The target is an antibiotic biosynthesis monooxygenase from Alphaproteobacteria, or possibly one domain of it. The binding site centres on a strand near its C-terminus, with the preceding loop and a neighbouring helix. The binder is a nanobody of 122 residues.

Target sequence: MTQKQIQLTGAMICTTERLAEVRAALPEHIRLTRLEPGCLKFDVVERDGGRFEVDELFSDRAAFDAHQARGAASDWARVTAGLPREYEISEV

Starting nanobody: QVQLVESGGGSAQPGGSLRLSCAVSGSTSNIREAGWFRQAPGKQRELVARIERESGITNYADSVKGRFTISRDNGWNTVYLQSNSLKPEDSAVYYCNVKILLPDYNWIIKYWGQGTQVTVSS

Modelled complex:
Amino acid sequence: MTQKQIQLTGAMICTTERLAEVRAALPEHIRLTRLEPGCLKFDVVERDGGRFEVDELFSDRAAFDAHQARGAASDWARVTAGLPREYEISEV
Amino acid sequence: QVQLVESGGGSAQPGGSLRLSCAVSGSTSNIREAGWFRQAPGKQRELVARIERESGITNYADSVKGRFTISRDNGWNTVYLQSNSLKPEDSAVYYCNVKILLPDYNWIIKYWGQGTQVTVSS
């Protein structure tokens, strides 16, 4: 049975008022995500204009779903609530 | 939480036809548009056809107008590409995509399938 990896790419746009809090929370979010079973890649790069570009890769659907669930229950979800996001999700 | 699986690819002779299907599993209620893209070796992925849910408006790449038709069932559980009068230049991996809007979260999500190969002999 071939398991397909899940890739998520895209960006979140952070307002100037929330940048300090998002920057402060990001390192722990990255650390915890990279410790998750099945996290193969989790990169975040901050660009001008408060654009946080993400590139994520998970070993299978279950690992991806677990990541989404942990993220939704985390301080990261609180800190980033309501910020616009544009993501692409694919099997690779 | 949407998964897409393309099928219907394969080999064809010039002038032949293939019908590509994109099975959509998961919740389809937030889909706002679907499309077919293709990518040949060494080329960028290009739009082939798209269809908007609310308006029904379709758009096609110039290279396929009059030969290809995008459609879908009423529930958006399957998106189709009827590919007629095939040419060697149509050879590529064909990808289905859907665009989801989650307005409560202010998120736009595009889901992609794994692709299905279409090969038109010369």

Numbering runs sequentially along each chain, without an antibody scheme. At the start, the binder's third variable loop, CDR3, lies alongside the target strand: binder Asn106, Ile108, Lys110 and framework Trp112 make backbone hydrogen bonds along target Arg85, Tyr87 and Ile89.

All structures and binding effects here come from computation, not measurement. Each mutant is made from the baseline, the best design so far, and compared with it.

## Mutant 1

Problem: After p.Asn106Asp, p.Lys110Pro and p.Tyr111Phe, does predicted binding go down?

Solution: Yes, it drops sharply. In the baseline, these positions touch the target from Pro84 to Ile89, but the mutant cannot be placed reliably. Proline lacks an amide hydrogen and may break the backbone pairing at 110, though no single mutation can be blamed.

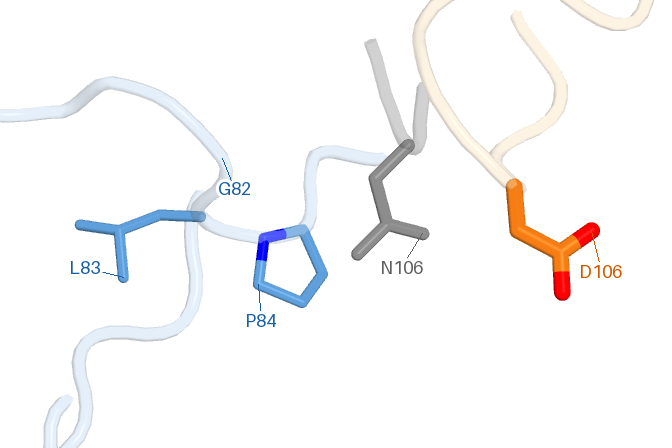
The p.Asn106Asp mutation, overlaid on the earlier pose, with the old side chain gray, the new one orange and target Gly82, Leu83 and Pro84 blue. Throughout, dashed lines are the polar contacts of just the one model drawn; some don't hold up in repeat predictions, and the text doesn't count them.

## Mutant 2

Problem: Is the mutant with p.Tyr105Phe, p.Ile109Leu and p.Tyr111His predicted to bind worse than the baseline?

Solution: Yes, far worse. Binder Tyr105 originally grazes target Leu83, while Ile109 and Tyr111 rest against target Ile89. The changes look conservative, yet together they leave no dependable binding geometry, so their separate effects are unknown.

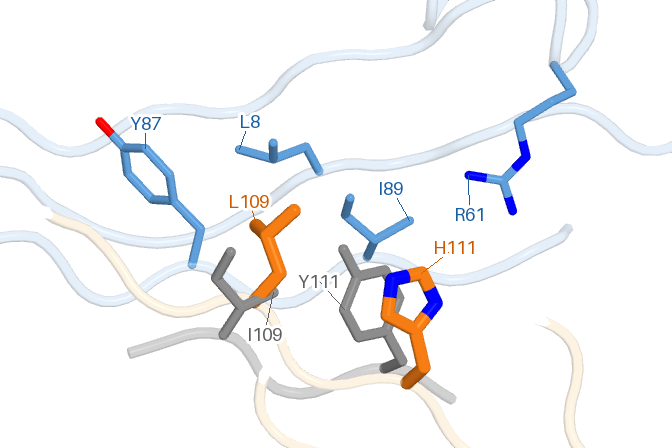
The p.Ile109Leu and p.Tyr111His mutations with target Leu8, Arg61, Tyr87 and Ile89.

## Mutant 3

Problem: Is p.Ile109Gly worth synthesizing if the goal is tighter binding?

Solution: No, it is expected to bind much worse. Glycine removes the side chain that meets target Ile89, and no convincing complex emerges. Lost hydrophobic contact and a more flexible backbone probably both contribute.

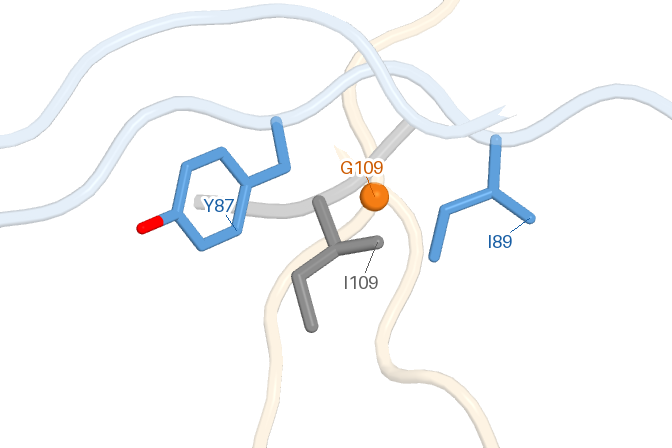
The p.Ile109Gly mutation with target Tyr87 and Ile89.

## Mutant 4

Problem: Does modelled binding fall after p.Asn106Val?

Solution: Yes, it falls steeply. Like asparagine, valine touches target Pro84 and bonds to the backbone of Arg85, so the contacts do not explain the loss. A branched, nonpolar side chain may be a poor match for this target loop.

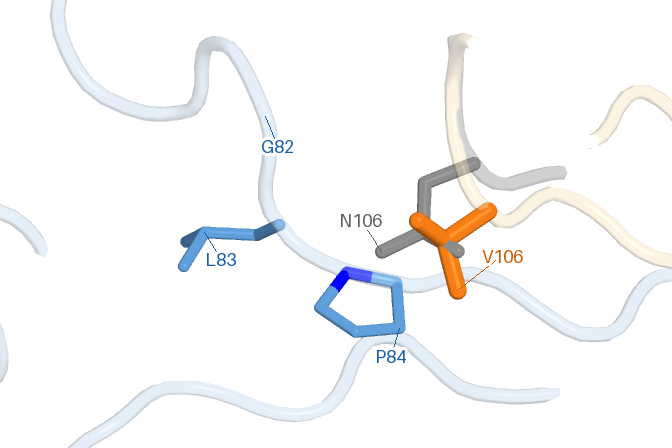
The p.Asn106Val mutation beside target Gly82, Leu83 and Pro84.

## Mutant 5

Problem: Is p.Trp107Ile worse at binding than the baseline?

Solution: Yes, it is predicted to be worse. Either residue lies against target Arg85. Tryptophan's broad ring plausibly covers the arginine better than the smaller isoleucine can.

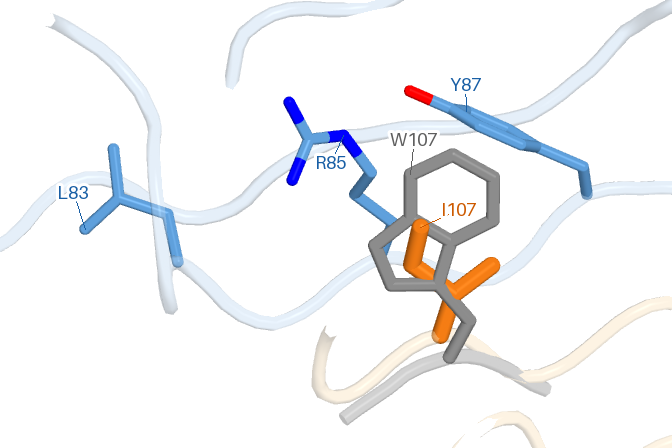
The p.Trp107Ile mutation with target Leu83, Arg85 and Tyr87.

## Mutant 6

Problem: For tighter binding, is it worth making p.Ile108Val, p.Lys110Tyr and p.Tyr111Phe together?

Solution: No, computed binding is far weaker. The original side chains meet target Glu86, Glu88 and Ile89 respectively, while the mutant's placement is uncertain. Losing a positive charge beside the glutamates could matter, but that change is not isolated.

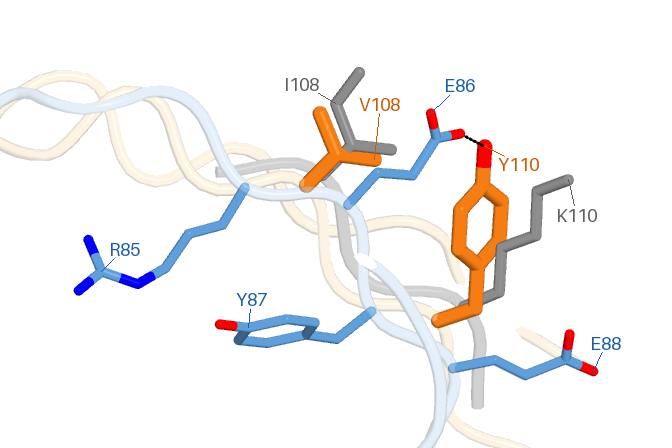
The p.Lys110Tyr and p.Ile108Val mutations along target Arg85 to Glu88.

## Mutant 7

Problem: After p.Lys110Arg, does predicted binding go down?

Solution: No, it goes up, and this mutant becomes the baseline. Arginine keeps the backbone bonds to target Tyr87 and Ile89 but gives up lysine's packing against Glu88. Its more widely spread charge may suit this acidic stretch, although no new contact at 110 accounts for the gain.

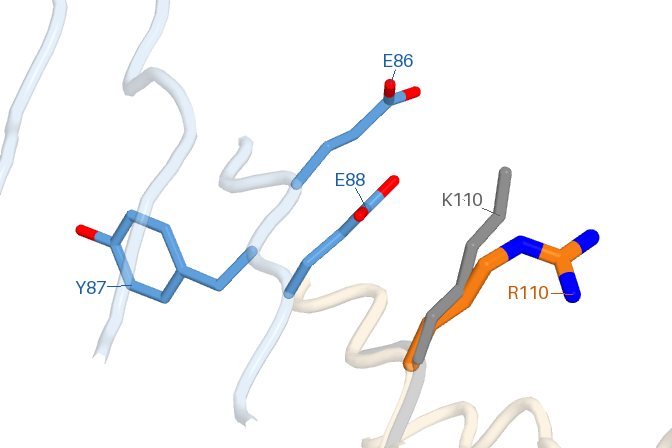
The p.Lys110Arg mutation with target Glu86, Tyr87 and Glu88.

## Mutant 8

Problem: Does p.Arg110Ile bind worse than the new baseline?

Solution: Yes, far worse in the prediction. Isoleucine retains the backbone bonds and adds packing against target Glu88, while binder Gln114 gains contact with target Glu91. Extra contacts need not mean a better design; here the lost positive charge may outweigh them.

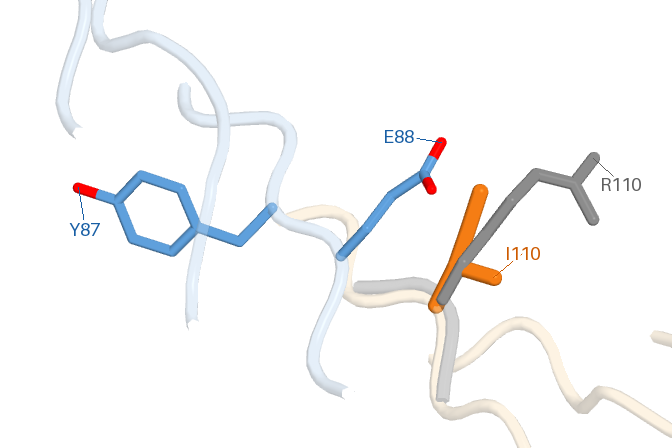
The p.Arg110Ile mutation with target Tyr87 and Glu88.

## Mutant 9

Problem: Is p.Ile108Gln worth synthesizing for tighter binding?

Solution: Probably not; predicted binding is about the same, and the baseline stays. Glutamine preserves the backbone bonds to target Arg85 and Tyr87 and the contact with Glu86. This position apparently does not need a hydrophobic side chain.

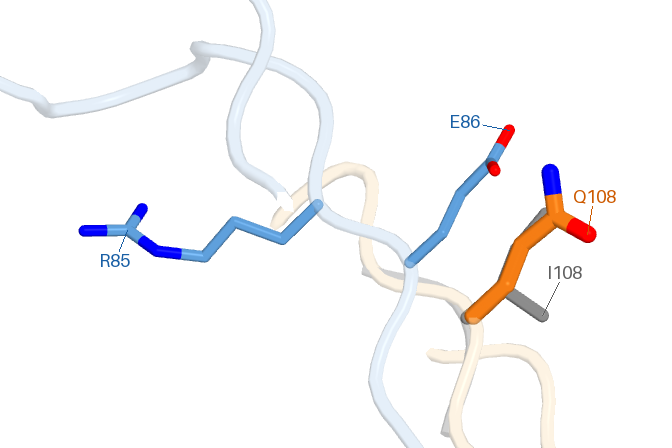
The p.Ile108Gln mutation beside target Arg85 and Glu86.

## Mutant 10

Problem: Does computed binding weaken after p.Asn106Leu?

Solution: Yes, it weakens. In this baseline, binder Asn106 also hydrogen-bonds to the backbone of target Gly82. Leucine loses that bond while keeping the contacts with Pro84 and Arg85. Together with the valine result, this suggests that the loop favors a small polar partner.

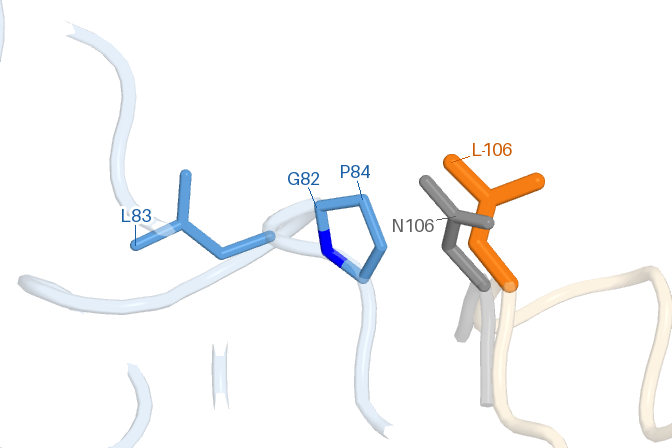
The p.Asn106Leu mutation with target Gly82, Leu83 and Pro84.

## Mutant 11

Problem: Is the combination of p.Ile108Val, p.Arg110Tyr and p.Tyr111Met worse than the baseline?

Solution: Yes, its modelled binding is much worse. The baseline residues follow the target strand from Arg85 to Ile89, but the mutant has no trustworthy arrangement to inspect. It shares Val108 and Tyr110 with mutant 6, which casts suspicion on that pair without singling out a cause.

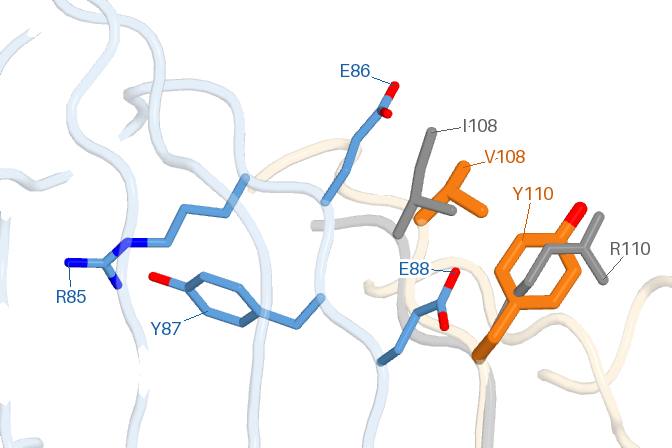
The p.Arg110Tyr and p.Ile108Val mutations, overlaid on the earlier pose, with target Arg85 to Glu88.

## Mutant 12

Problem: Is a mutant carrying p.Thr58Ile, p.Asp104Glu and p.Ile108Lys worth making for tighter binding?

Solution: Yes, likely so: it is predicted to bind better, and all three mutations enter the baseline. Binder positions 58, in CDR2, and 104, in CDR3, have no persistent target contact before or after. Lys108 keeps isoleucine's backbone bonds and its packing against target Glu86. A positive charge beside that glutamate is an appealing explanation, but lysine is not tested alone.

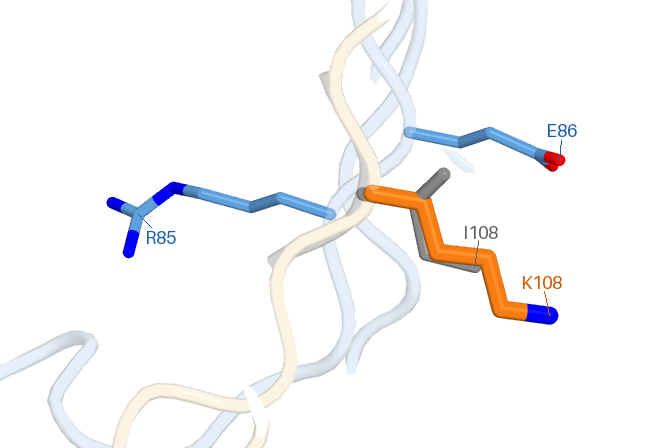
The p.Ile108Lys mutation with target Arg85 and Glu86.

## Mutant 13

Problem: After p.Ala34Ser, does predicted binding drop?

Solution: No, it stays roughly level, and the mutation is not kept. Neither residue at this CDR1 position steadily touches the target, so the added hydroxyl presumably has little to act on.

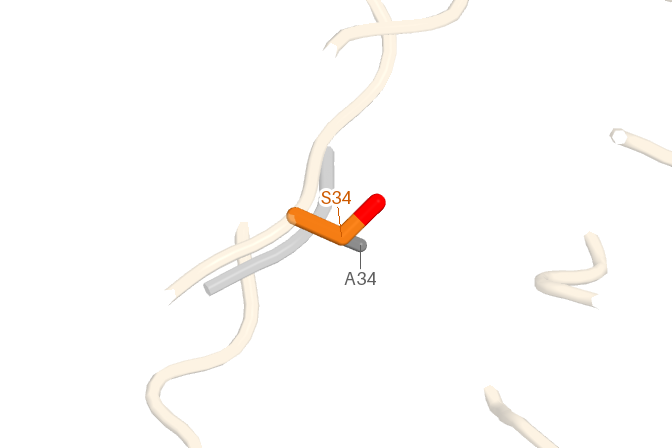
The p.Ala34Ser mutation, with no target residue near enough to draw.

## Mutant 14

Problem: Is p.Lys108Pro expected to bind worse than the baseline?

Solution: Yes, by a wide margin. Binder Lys108 pairs with the backbone of target Arg85 and Tyr87, whereas the proline mutant finds no reliable fit. Since isoleucine, glutamine and lysine are all accommodated here, the likely trouble is proline's backbone, which is constrained and cannot donate a hydrogen bond.

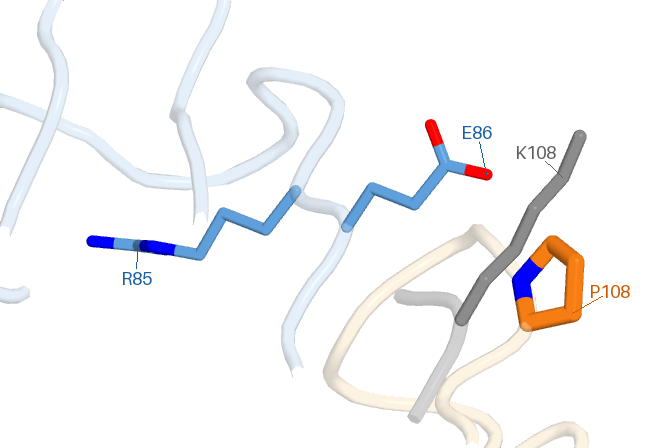
The p.Lys108Pro mutation, overlaid on the earlier pose, with target Arg85 and Glu86.

## Mutant 15

Problem: If the goal is tighter binding, does p.Tyr105Arg merit synthesis?

Solution: Yes, probably; computed binding improves, and this becomes the baseline. Both tyrosine and arginine only brush target Gly82 and Leu83, so direct contacts leave the gain unexplained. Longer-range attraction to the target's acidic residues is one possibility.

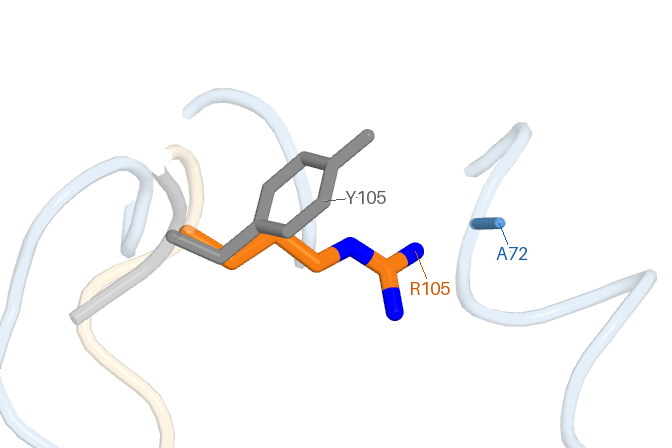
The p.Tyr105Arg mutation with target Ala72.

## Mutant 16

Problem: When p.Arg110Ile is made on this baseline, does predicted binding go down?

Solution: No, it stays about level, and Arg110 is retained. As in mutant 8, isoleucine keeps the backbone bonds and adds contact with target Glu88, yet the large penalty is gone. Binder Lys108 and Arg105, acquired since then, may make the charge at 110 dispensable, though positions 58 and 104 also differ. A mutation's effect can depend on its background.

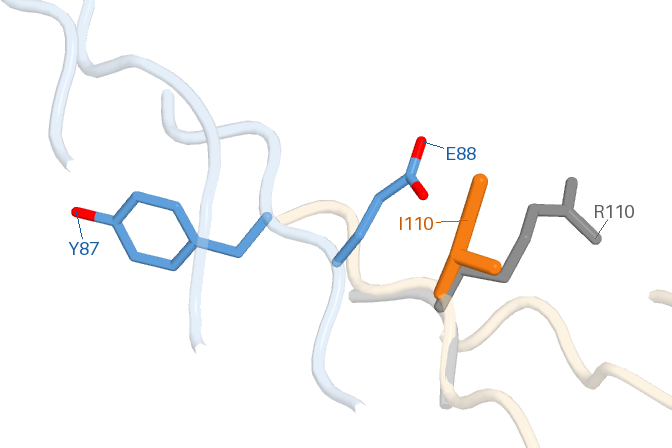
The p.Arg110Ile mutation beside target Tyr87 and Glu88.

## Mutant 17

Problem: Is p.Ile109Asn a poorer binder than the baseline?

Solution: Yes, it is modelled as poorer. Asparagine still touches target Ile89, binder Lys108 gains a salt bridge with target Glu86, and binder Arg110 now meets target Glu88. These additions apparently fail to offset placing a polar amide against a hydrophobic side chain.

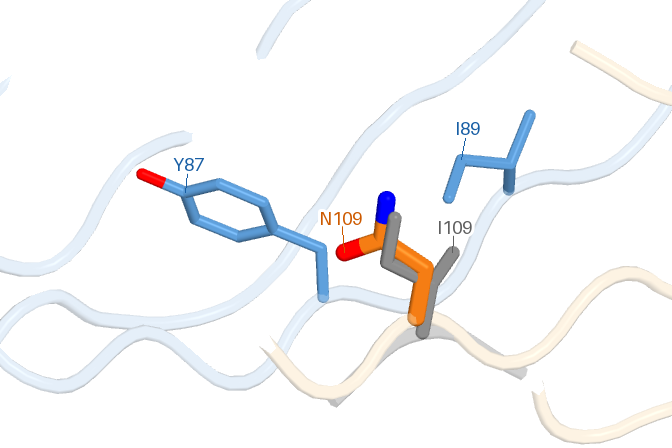
The p.Ile109Asn mutation with target Tyr87 and Ile89.

## Mutant 18

Problem: Is p.Tyr111Glu worth synthesizing to tighten binding?

Solution: No, it is predicted to bind worse. Glutamate remains against target Ile89, but a charged carboxylate is probably a less suitable neighbour for that nonpolar residue than tyrosine's ring.

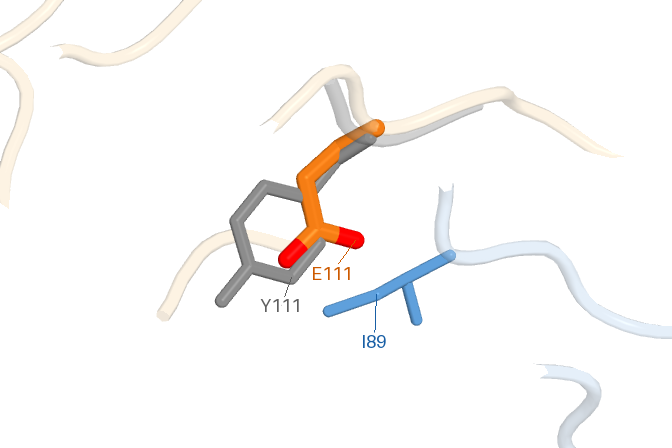
The p.Tyr111Glu mutation with target Ile89.

## Mutant 19

Problem: Does computed binding decline after p.Tyr111Arg?

Solution: Yes, it declines greatly. Arginine keeps the contact with target Ile89 but brings its charge close to target Arg61. Both charges tried at 111 fare poorly, which suggests a cost to losing the neutral ring, and repulsion may explain why arginine costs more.

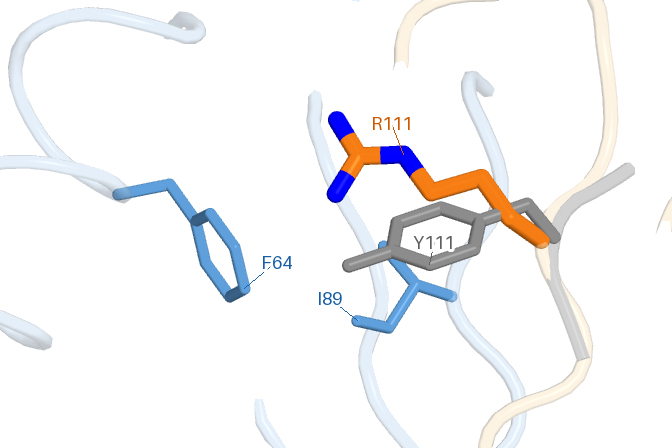
The p.Tyr111Arg mutation with target Phe64 and Ile89.

## The resulting design

The best design overall is mutant 15, which is predicted to bind far better than the start and has a confidently modelled interface. It carries p.Thr58Ile, p.Asp104Glu, p.Tyr105Arg, p.Ile108Lys and p.Lys110Arg.

Final nanobody: QVQLVESGGGSAQPGGSLRLSCAVSGSTSNIREAGWFRQAPGKQRELVARIERESGIINYADSVKGRFTISRDNGWNTVYLQSNSLKPEDSAVYYCNVKILLPERNWKIRYWGQGTQVTVSS

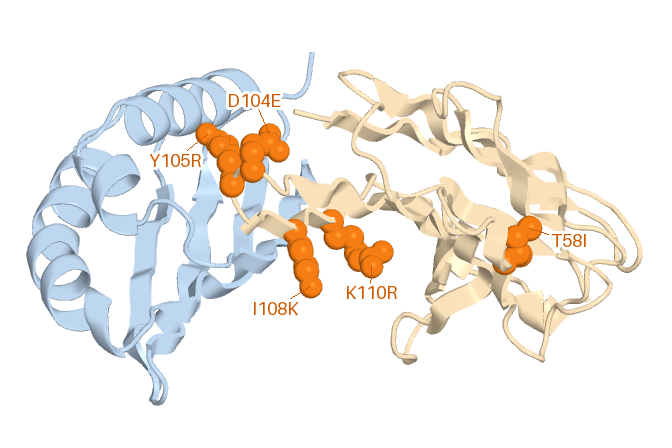
The whole final complex, with the target pale blue, the binder pale orange and side chains that differ from the start as orange spheres.

## What this target wants

The predictions favor a binder that pairs its backbone with target Arg85, Tyr87 and Ile89 through positions 106, 108, 110 and 112. The framework contributes contacts that no mutant tests: Trp112 with target Glu88 and Ser90, Gln3 with target Arg61, and Gln114 with target Lys4.

Along the paired stretch, the favored side chains match their neighbours. Small, polar Asn106 reaches the backbone of target Gly82, broad Trp107 covers target Arg85 and Tyr87, and hydrophobic Ile109 and aromatic Tyr111 meet target Ile89. Positive residues appear to suit 108 and 110, near target Glu86 and Glu88, although the benefit of Lys108 is not isolated and the need for Arg110 depends on the background. Arginine is also favored at 105, on the rim of the interface.

The predictions argue against proline in the paired stretch, aliphatic residues at 106, shrinking Trp107 to isoleucine, and glycine or a polar residue at 109. They also disfavor either charge at 111, especially a positive one close to target Arg61.